# Substitutions in a minibinder against a DUF38 domain-containing protein

The target was a DUF38 domain-containing protein from Cytophagales.

Target sequence: MSQVTSDSQQLLFETSHSSLHQCDELERYILQFKGDSIHFRACELITFKRKVQKIDLVKLLDSETPDVEIVHMPHCDRIFAFTIEDVLELKELFAGAFTMLELNSMIHRQLVRRPF

Starting binder sequence: PSPEEKLEMSLTVIGAIAEFTEEVLSELSDIFEDAFNRGDYKKAAKLARLIIFKIDMLIEKSQRKLN

This is the structural model for those sequences.
Amino acid sequence: MSQVTSDSQQLLFETSHSSLHQCDELERYILQFKGDSIHFRACELITFKRKVQKIDLVKLLDSETPDVEIVHMPHCDRIFAFTIEDVLELKELFAGAFTMLELNSMIHRQLVRRPF
Amino acid sequence: PSPEEKLEMSLTVIGAIAEFTEEVLSELSDIFEDAFNRGDYKKAAKLARLIIFKIDMLIEKSQRKLN
């Protein structure tokens, strides 16, 4: 029953085939990627971001068959096959979006949390 | 936020993207050099196409702003 309205969404950053919006200031985020919409809570988004950041480009470039990385998103029970270009685009999206979140002061509690 | 604050935030994001882009291109170049020196020319060619693709995207953005 959730309906996304333009008034409750704020664009954080966008690239050629993706965007990340912050929804309702309730630490909900909407990733749009090549026609798919994926909803995250802050901790799920941070987990996905780190998963993407850890993708080993050297390893992916050694593949002779489909040069894709399979990424599981257990919170929404989805599996994606990302090309190298997709991985680089997502890395760029997160670089811009998380910088914007940090500037908005909301990142400190959810995105870069340090115990001490 | 004020118009001046929004501009400053935008410039900060642009700077972060430039730093990220430089880091990505540097990493891809390192991987390319390693593959080329090892004689893995198939991997080196794949890397070169990826680097060129990324640079073409940057050039396209710059040309749109100049027109």
């Amino acid at each position: 029953m959730s309906q996304v309205t333009s008034d409750s969404q704020q664009l954080l950053f966008e690239t050629s085939h993706s965007s990340l919006h912050q929804c309702d200031e309730l630490e909900r985020y909407i990733l749009q990627f090549k026609g798919d919409s994926i909803h995250f809570r802050a901790c799920e988004l941070i987990t996905f971001k780190r998963k993407v950041q850890k993708i080993d480009l050297v390893k992916l470039l050694d593949s002779e068959t489909p040069d894709v990385e399979i990424v599981h998103m257990p919170h929404c029970d989805r599996i994606f096959a990302f090309t190298i270009e997709d991985v680089l685009e997502l890395k760029e999206l997160f670089a811009g979006a998380f910088t914007m979140l940090e500037l908005n002061s909301m990142i400190h509690r959810q995105l870069v949390r340090r115990p001490f | 936020p004020s118009p001046e604050e929004k501009l400053e935030m935008s410039l900060t994001v642009i700077g972060a993207i430039a730093e990220f882009t430089e880091e990505v291109l540097s990493e891809l170049s390192d991987i390319f050099e390693d593959a080329f020196n090892r004689g893995d020319y198939k991997k080196a060619a794949k890397l070169a196409r990826l680097i060129i693709f990324k640079i073409d995207m940057l050039i396209e953005k710059s040309q749109r702003k100049l027109n």

All structures and effects on binding described here were predicted by computation, and none was measured at the bench.

## Round 1

Arginine went in place of the binder's Lys46, a helix 2 residue that lay against target Leu61 and formed a salt bridge with target Asp67. Predicted binding was essentially unchanged, and the starting design remained the running best. Arginine kept both contacts, suggesting that either long, positive side chain could serve here.

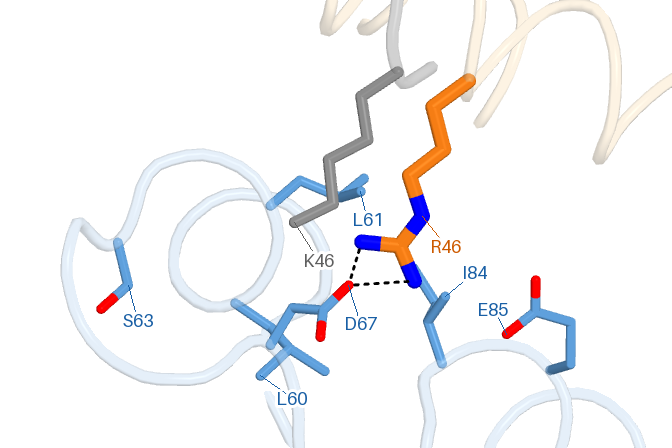
Arginine (orange) in place of Lys46 (gray), with target residues including Leu61 and Asp67 in blue. The close-ups each come from a single predicted structure, whose polar contacts are dashed; the discussion ignores those that don't recur across predictions.

## Round 2

On helix 1, methionine was tried in place of Phe20, whose ring rested on target Lys91, Glu92 and Ala95. The variant scored below the running best and was set aside. It could not be placed reliably on the target, so a need for the broad, rigid ring was only a plausible guess.

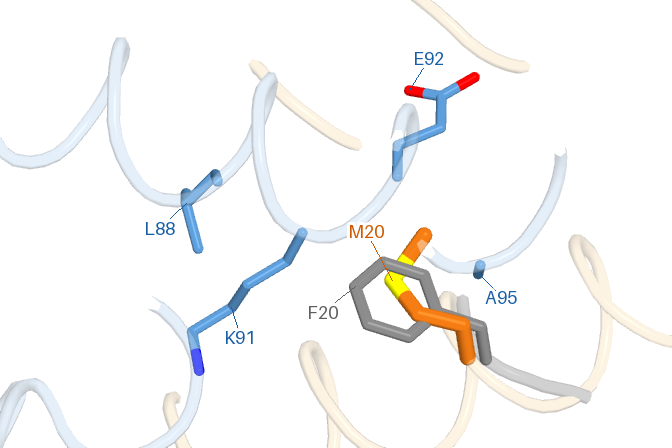
Methionine in place of Phe20, with target Leu88, Lys91, Glu92 and Ala95.

## Round 3

Valine went in place of Leu47, which touched target Leu61 from helix 2. Predicted binding was greatly improved, and this variant became the running best. Val47 touched the same leucine, so the contacts did not explain the gain. The shorter side chain may have let the helix settle more comfortably against the target.

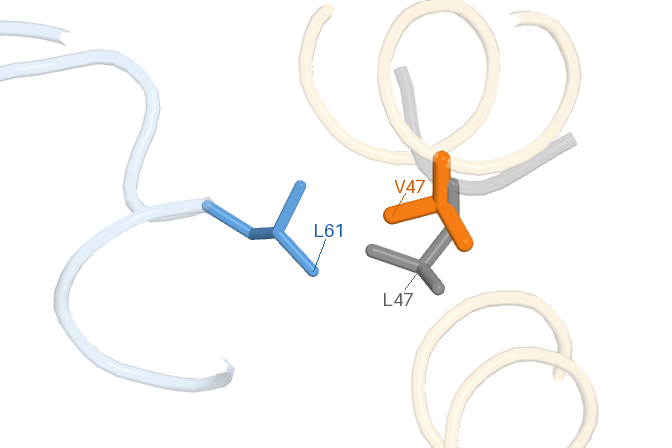
Valine in place of Leu47, beside target Leu61.

## Round 4

With Val47 carried forward, tyrosine was put in place of Phe20, the ring lying across target Lys91, Glu92 and Ala95. The calculation disfavored the substitution, and phenylalanine stayed. Tyrosine held those contacts and added a hydrogen bond to the backbone of target Leu88, but binder Leu50 lost its contact with that residue. Accommodating the hydroxyl may have cost more than the bond returned.

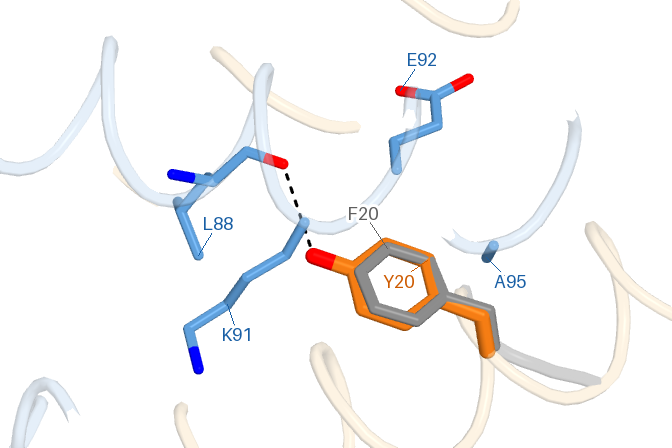
Tyrosine in place of Phe20, with target Leu88, Lys91, Glu92 and Ala95.

## Round 5

Threonine was tested in place of Leu50, which sat on helix 2 against target Ile84, Glu85 and Leu88. It scored about level with the running best and was not kept. The smaller, more polar residue only grazed target Leu61, Ile84 and Leu88, implying that leucine's fuller packing was not essential.

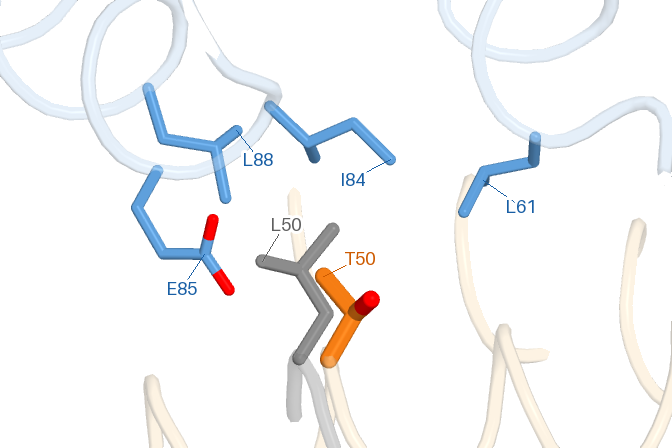
Threonine in place of Leu50, among target Leu61, Ile84, Glu85 and Leu88.

## Round 6

Alanine went in place of Lys43, another helix 2 neighbor of target Leu61. The substitution was computed to be roughly neutral, and lysine was retained. Ala43 touched target Ser63, binder Ile31 reached target Leu57, and binder Asp40 came near the like-charged target Asp62. Either the lysine contributed little or these shifts offset one another.

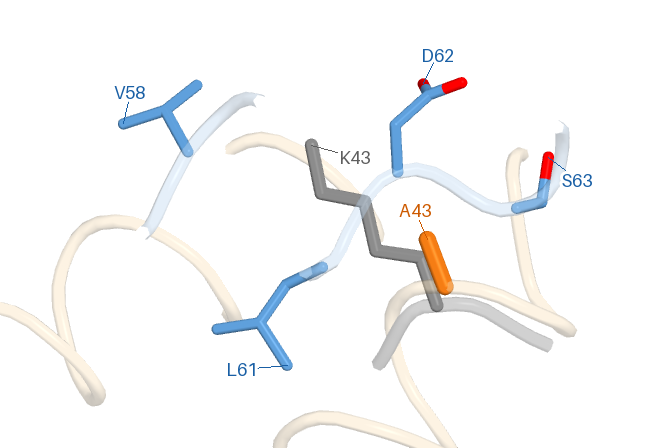
Alanine in place of Lys43, with target Val58, Leu61, Asp62 and Ser63.

## Round 7

Glycine was put in place of Lys46, the partner of target Leu61 and Asp67. Predicted binding was sharply reduced, so the running best stood. Gly46 made no stable contact with the target, and binder Asp40 approached the negative charge of target Asp62. Losing the salt bridge and packing probably hurt, and glycine may also have loosened the helix.

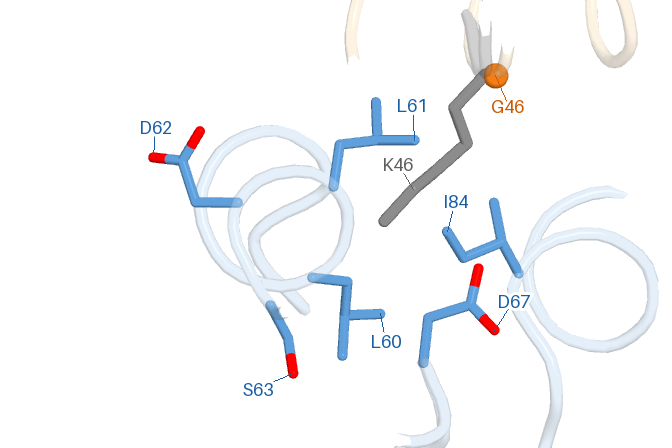
Glycine in place of Lys46, with target Leu61, Asp62 and Asp67 among the residues shown.

## Round 8

Glycine went in place of Ala16, whose methyl group met target Thr99 from helix 1. This variant scored far below the running best and was dropped. No dependable bound structure emerged to show why. Alanine may have mattered both as a snug contact and as a strong helix former.

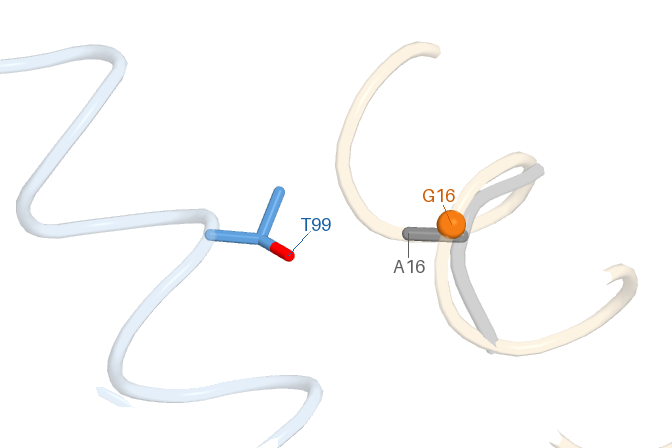
Glycine in place of Ala16, with target Thr99.

## Round 9

Arginine in place of Lys46 was tried again, now alongside Val47, where the lysine still met target Leu61 and Asp67. The calculation showed no clear preference, and lysine stayed. Arginine preserved the salt bridge but no longer touched Leu61, while binder Leu50 came away from target Leu88. The charge pair therefore seemed more important than that packing.

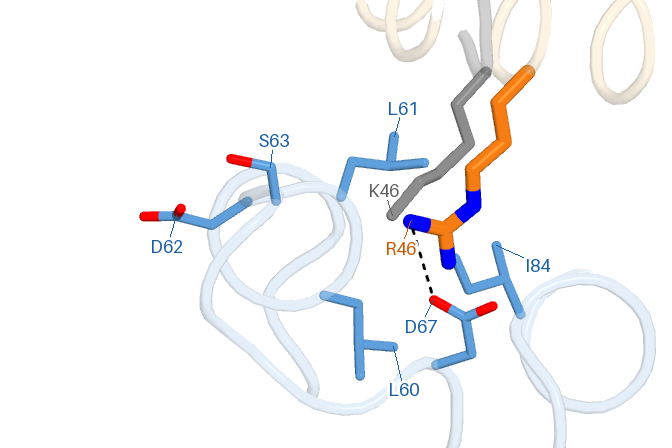
Arginine in place of Lys46 in the Val47 design, with target residues including Leu61 and Asp67.

## Round 10

Leucine was placed at the same site, in place of Lys46 opposite target Leu61 and Asp67. It was computed to be strongly unfavorable and was discarded. Leucine kept the Leu61 contact but could not pair with Asp67. Binder Leu50 also lost target Leu88, but that loss had been tolerated with arginine, leaving the missing positive charge as the likeliest cause.

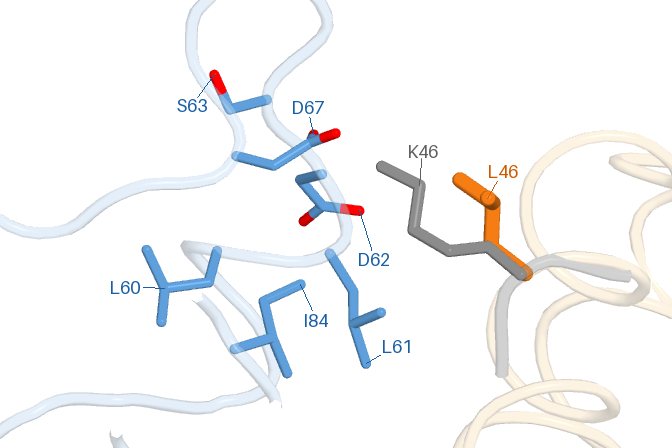
Leucine in place of Lys46, with target residues including Leu61, Asp67 and Ile84.

## Round 11

Methionine went in place of Leu50, which contacted target Ile84, Glu85 and Leu88. Predicted binding was reduced, and leucine was kept. Met50 touched only Ile84. Since threonine had given up packing without penalty, lost contacts alone were a poor explanation, and the longer, flexible chain may have been awkward to fit.

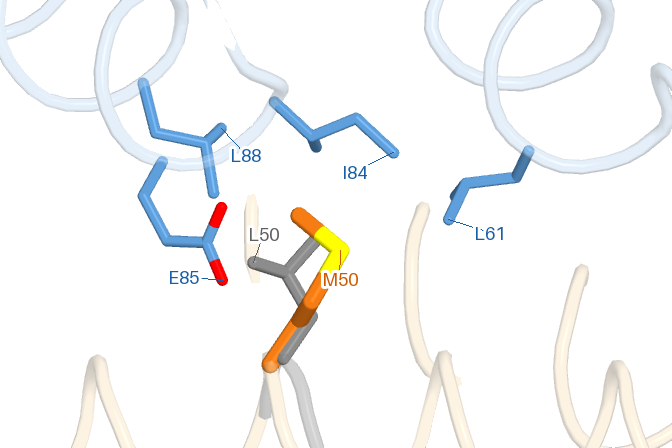
Methionine in place of Leu50, with target Leu61, Ile84, Glu85 and Leu88.

## Round 12

Tryptophan was tried in place of Thr12, a helix 1 residue leaning on target Leu103. The variant scored below the running best and went no further. Tryptophan touched that same leucine and gained no other partner, so its bulk may have been a burden with nothing to offset it.

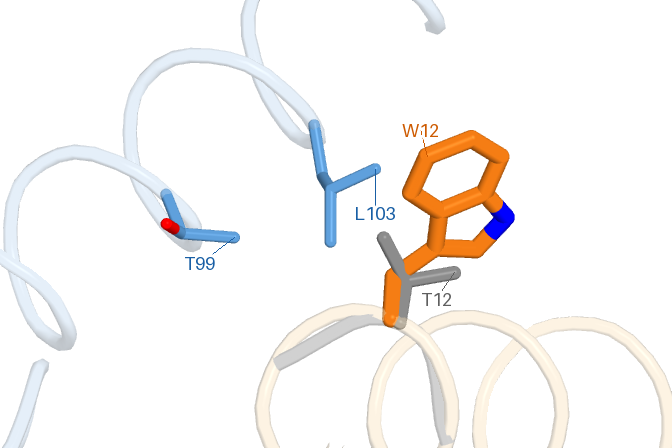
Tryptophan in place of Thr12, near target Thr99 and Leu103.

## Round 13

Aspartate went in place of the binder's Lys61, late in helix 2, which in the running best only brushed target Glu92. The calculation favored it, and the design with Val47 and Asp61 became the running best. Asp61 sat near Glu92, a like-charge pairing that could hardly explain the gain. Elsewhere, binder Phe20 and Lys54 both reached target Leu88 and binder Lys46 hydrogen-bonded to the backbone of target Leu60, although binder Ile31 lost target Val58. A small repositioning of the binder may have outweighed the local repulsion.

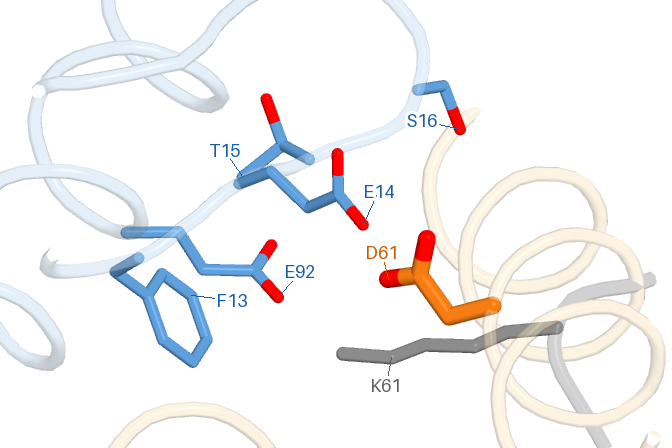
Aspartate in place of Lys61, with target Phe13, Glu14, Thr15, Ser16 and Glu92.

## Round 14

Leucine was put in place of Ile17, which nestled from helix 1 against target Phe13, Ala95 and Gly96. Predicted binding was greatly reduced, and isoleucine remained. Leu17 kept only Phe13, and binder Phe20 lost target Leu88. As the two side chains are equal in size, the position of the branch probably determined the fit.

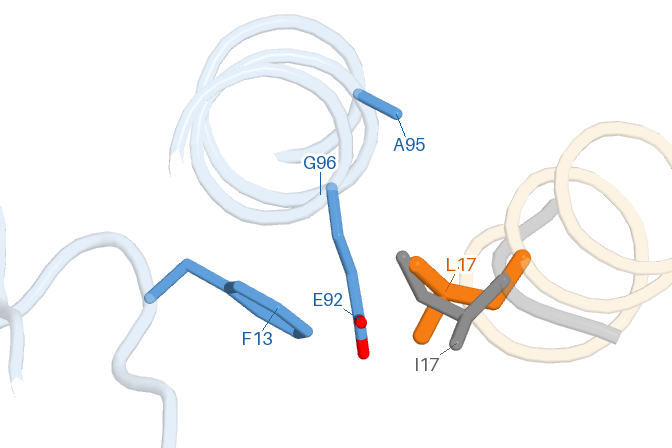
Leucine in place of Ile17, with target Phe13, Glu92, Ala95 and Gly96.

## Round 15

Leucine went in place of Lys65, near the end of helix 2, which had no lasting contact with the target. The variant scored above the running best and replaced it. Leu65 lay against target Phe13, and covering that ring with a nonpolar group was a likely source of the gain. Other contacts shifted too: binder Ile17 traded target Gly96 for Glu92, binder Phe20 and Val24 left target Leu88, and binder Glu27 met target Leu57 while nearing the like-charged Asp56.

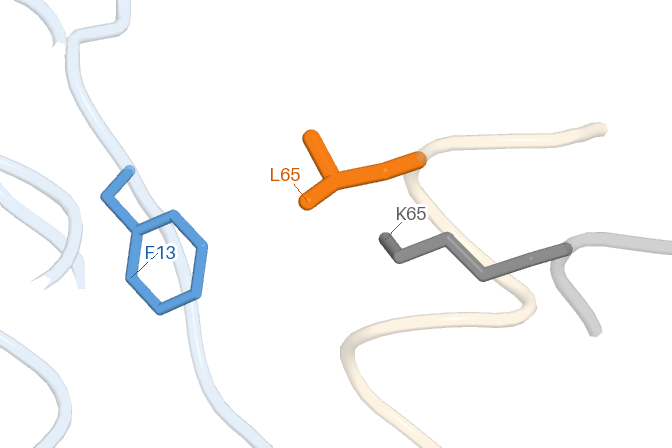
Leucine in place of Lys65 beside target Phe13, with the old binder laid onto the new pose.

## Round 16

Histidine was tested in place of Asp61, which by then touched target Phe13, Thr15 and Glu92 despite sharing the glutamate's charge. The calculation strongly disfavored it, and aspartate stayed. His61 had no persistent target contact, binder Arg64 lost its salt bridge with target Glu14, and binder Met57 and Leu65 parted from target Leu88 and Phe13, respectively. With lysine also ranking below aspartate, a short side chain may have allowed this end of the helix to sit close.

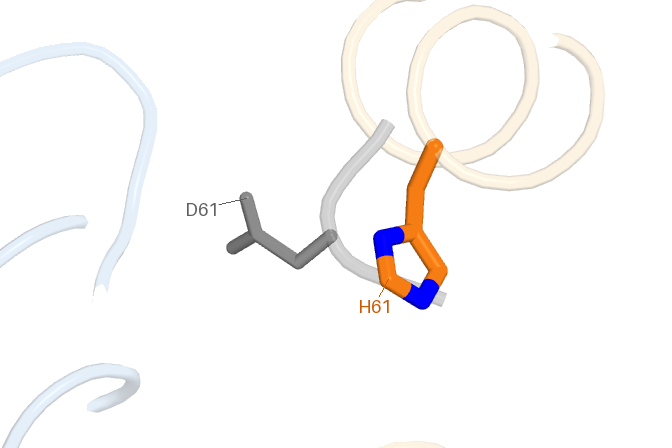
Histidine in place of Asp61, with the old binder laid onto the new pose and no target residue near enough to draw.

## The best design and what the target wants

The best design overall came from round 15 and carried valine in place of Leu47, aspartate in place of Lys61 and leucine in place of Lys65. It scored far above the start, and its interface was predicted with confidence.

Final binder sequence: PSPEEKLEMSLTVIGAIAEFTEEVLSELSDIFEDAFNRGDYKKAAKVARLIIFKIDMLIEDSQRLLN

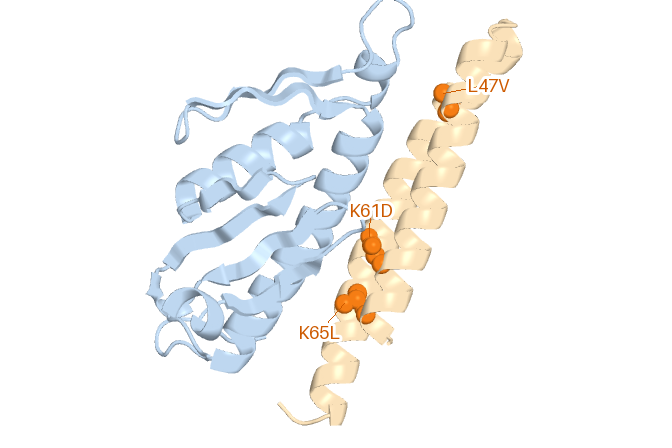
The final complex, with the target in pale blue, the binder in pale orange and the side chains that differ from the start as orange spheres.

On binder helix 1, the predictions favored closely fitted nonpolar side chains: alanine at 16 against target Thr99, isoleucine at 17 against target Phe13 and Ala95, and phenylalanine at 20 across target Lys91, Glu92 and Ala95. Even near relatives, leucine at 17 and tyrosine at 20, were disfavored, as were methionine at 20, glycine at 16 and bulky tryptophan at 12.

On helix 2, they favored a positive charge at 46 for target Asp67, either lysine or arginine, and strongly disfavored glycine or leucine there. They also preferred compact valine at 47 beside target Leu61, aspartate over lysine or histidine at binder position 61, and nonpolar leucine at 65 against target Phe13. Position 43 tolerated alanine, and position 50 tolerated the smaller threonine but not the longer methionine.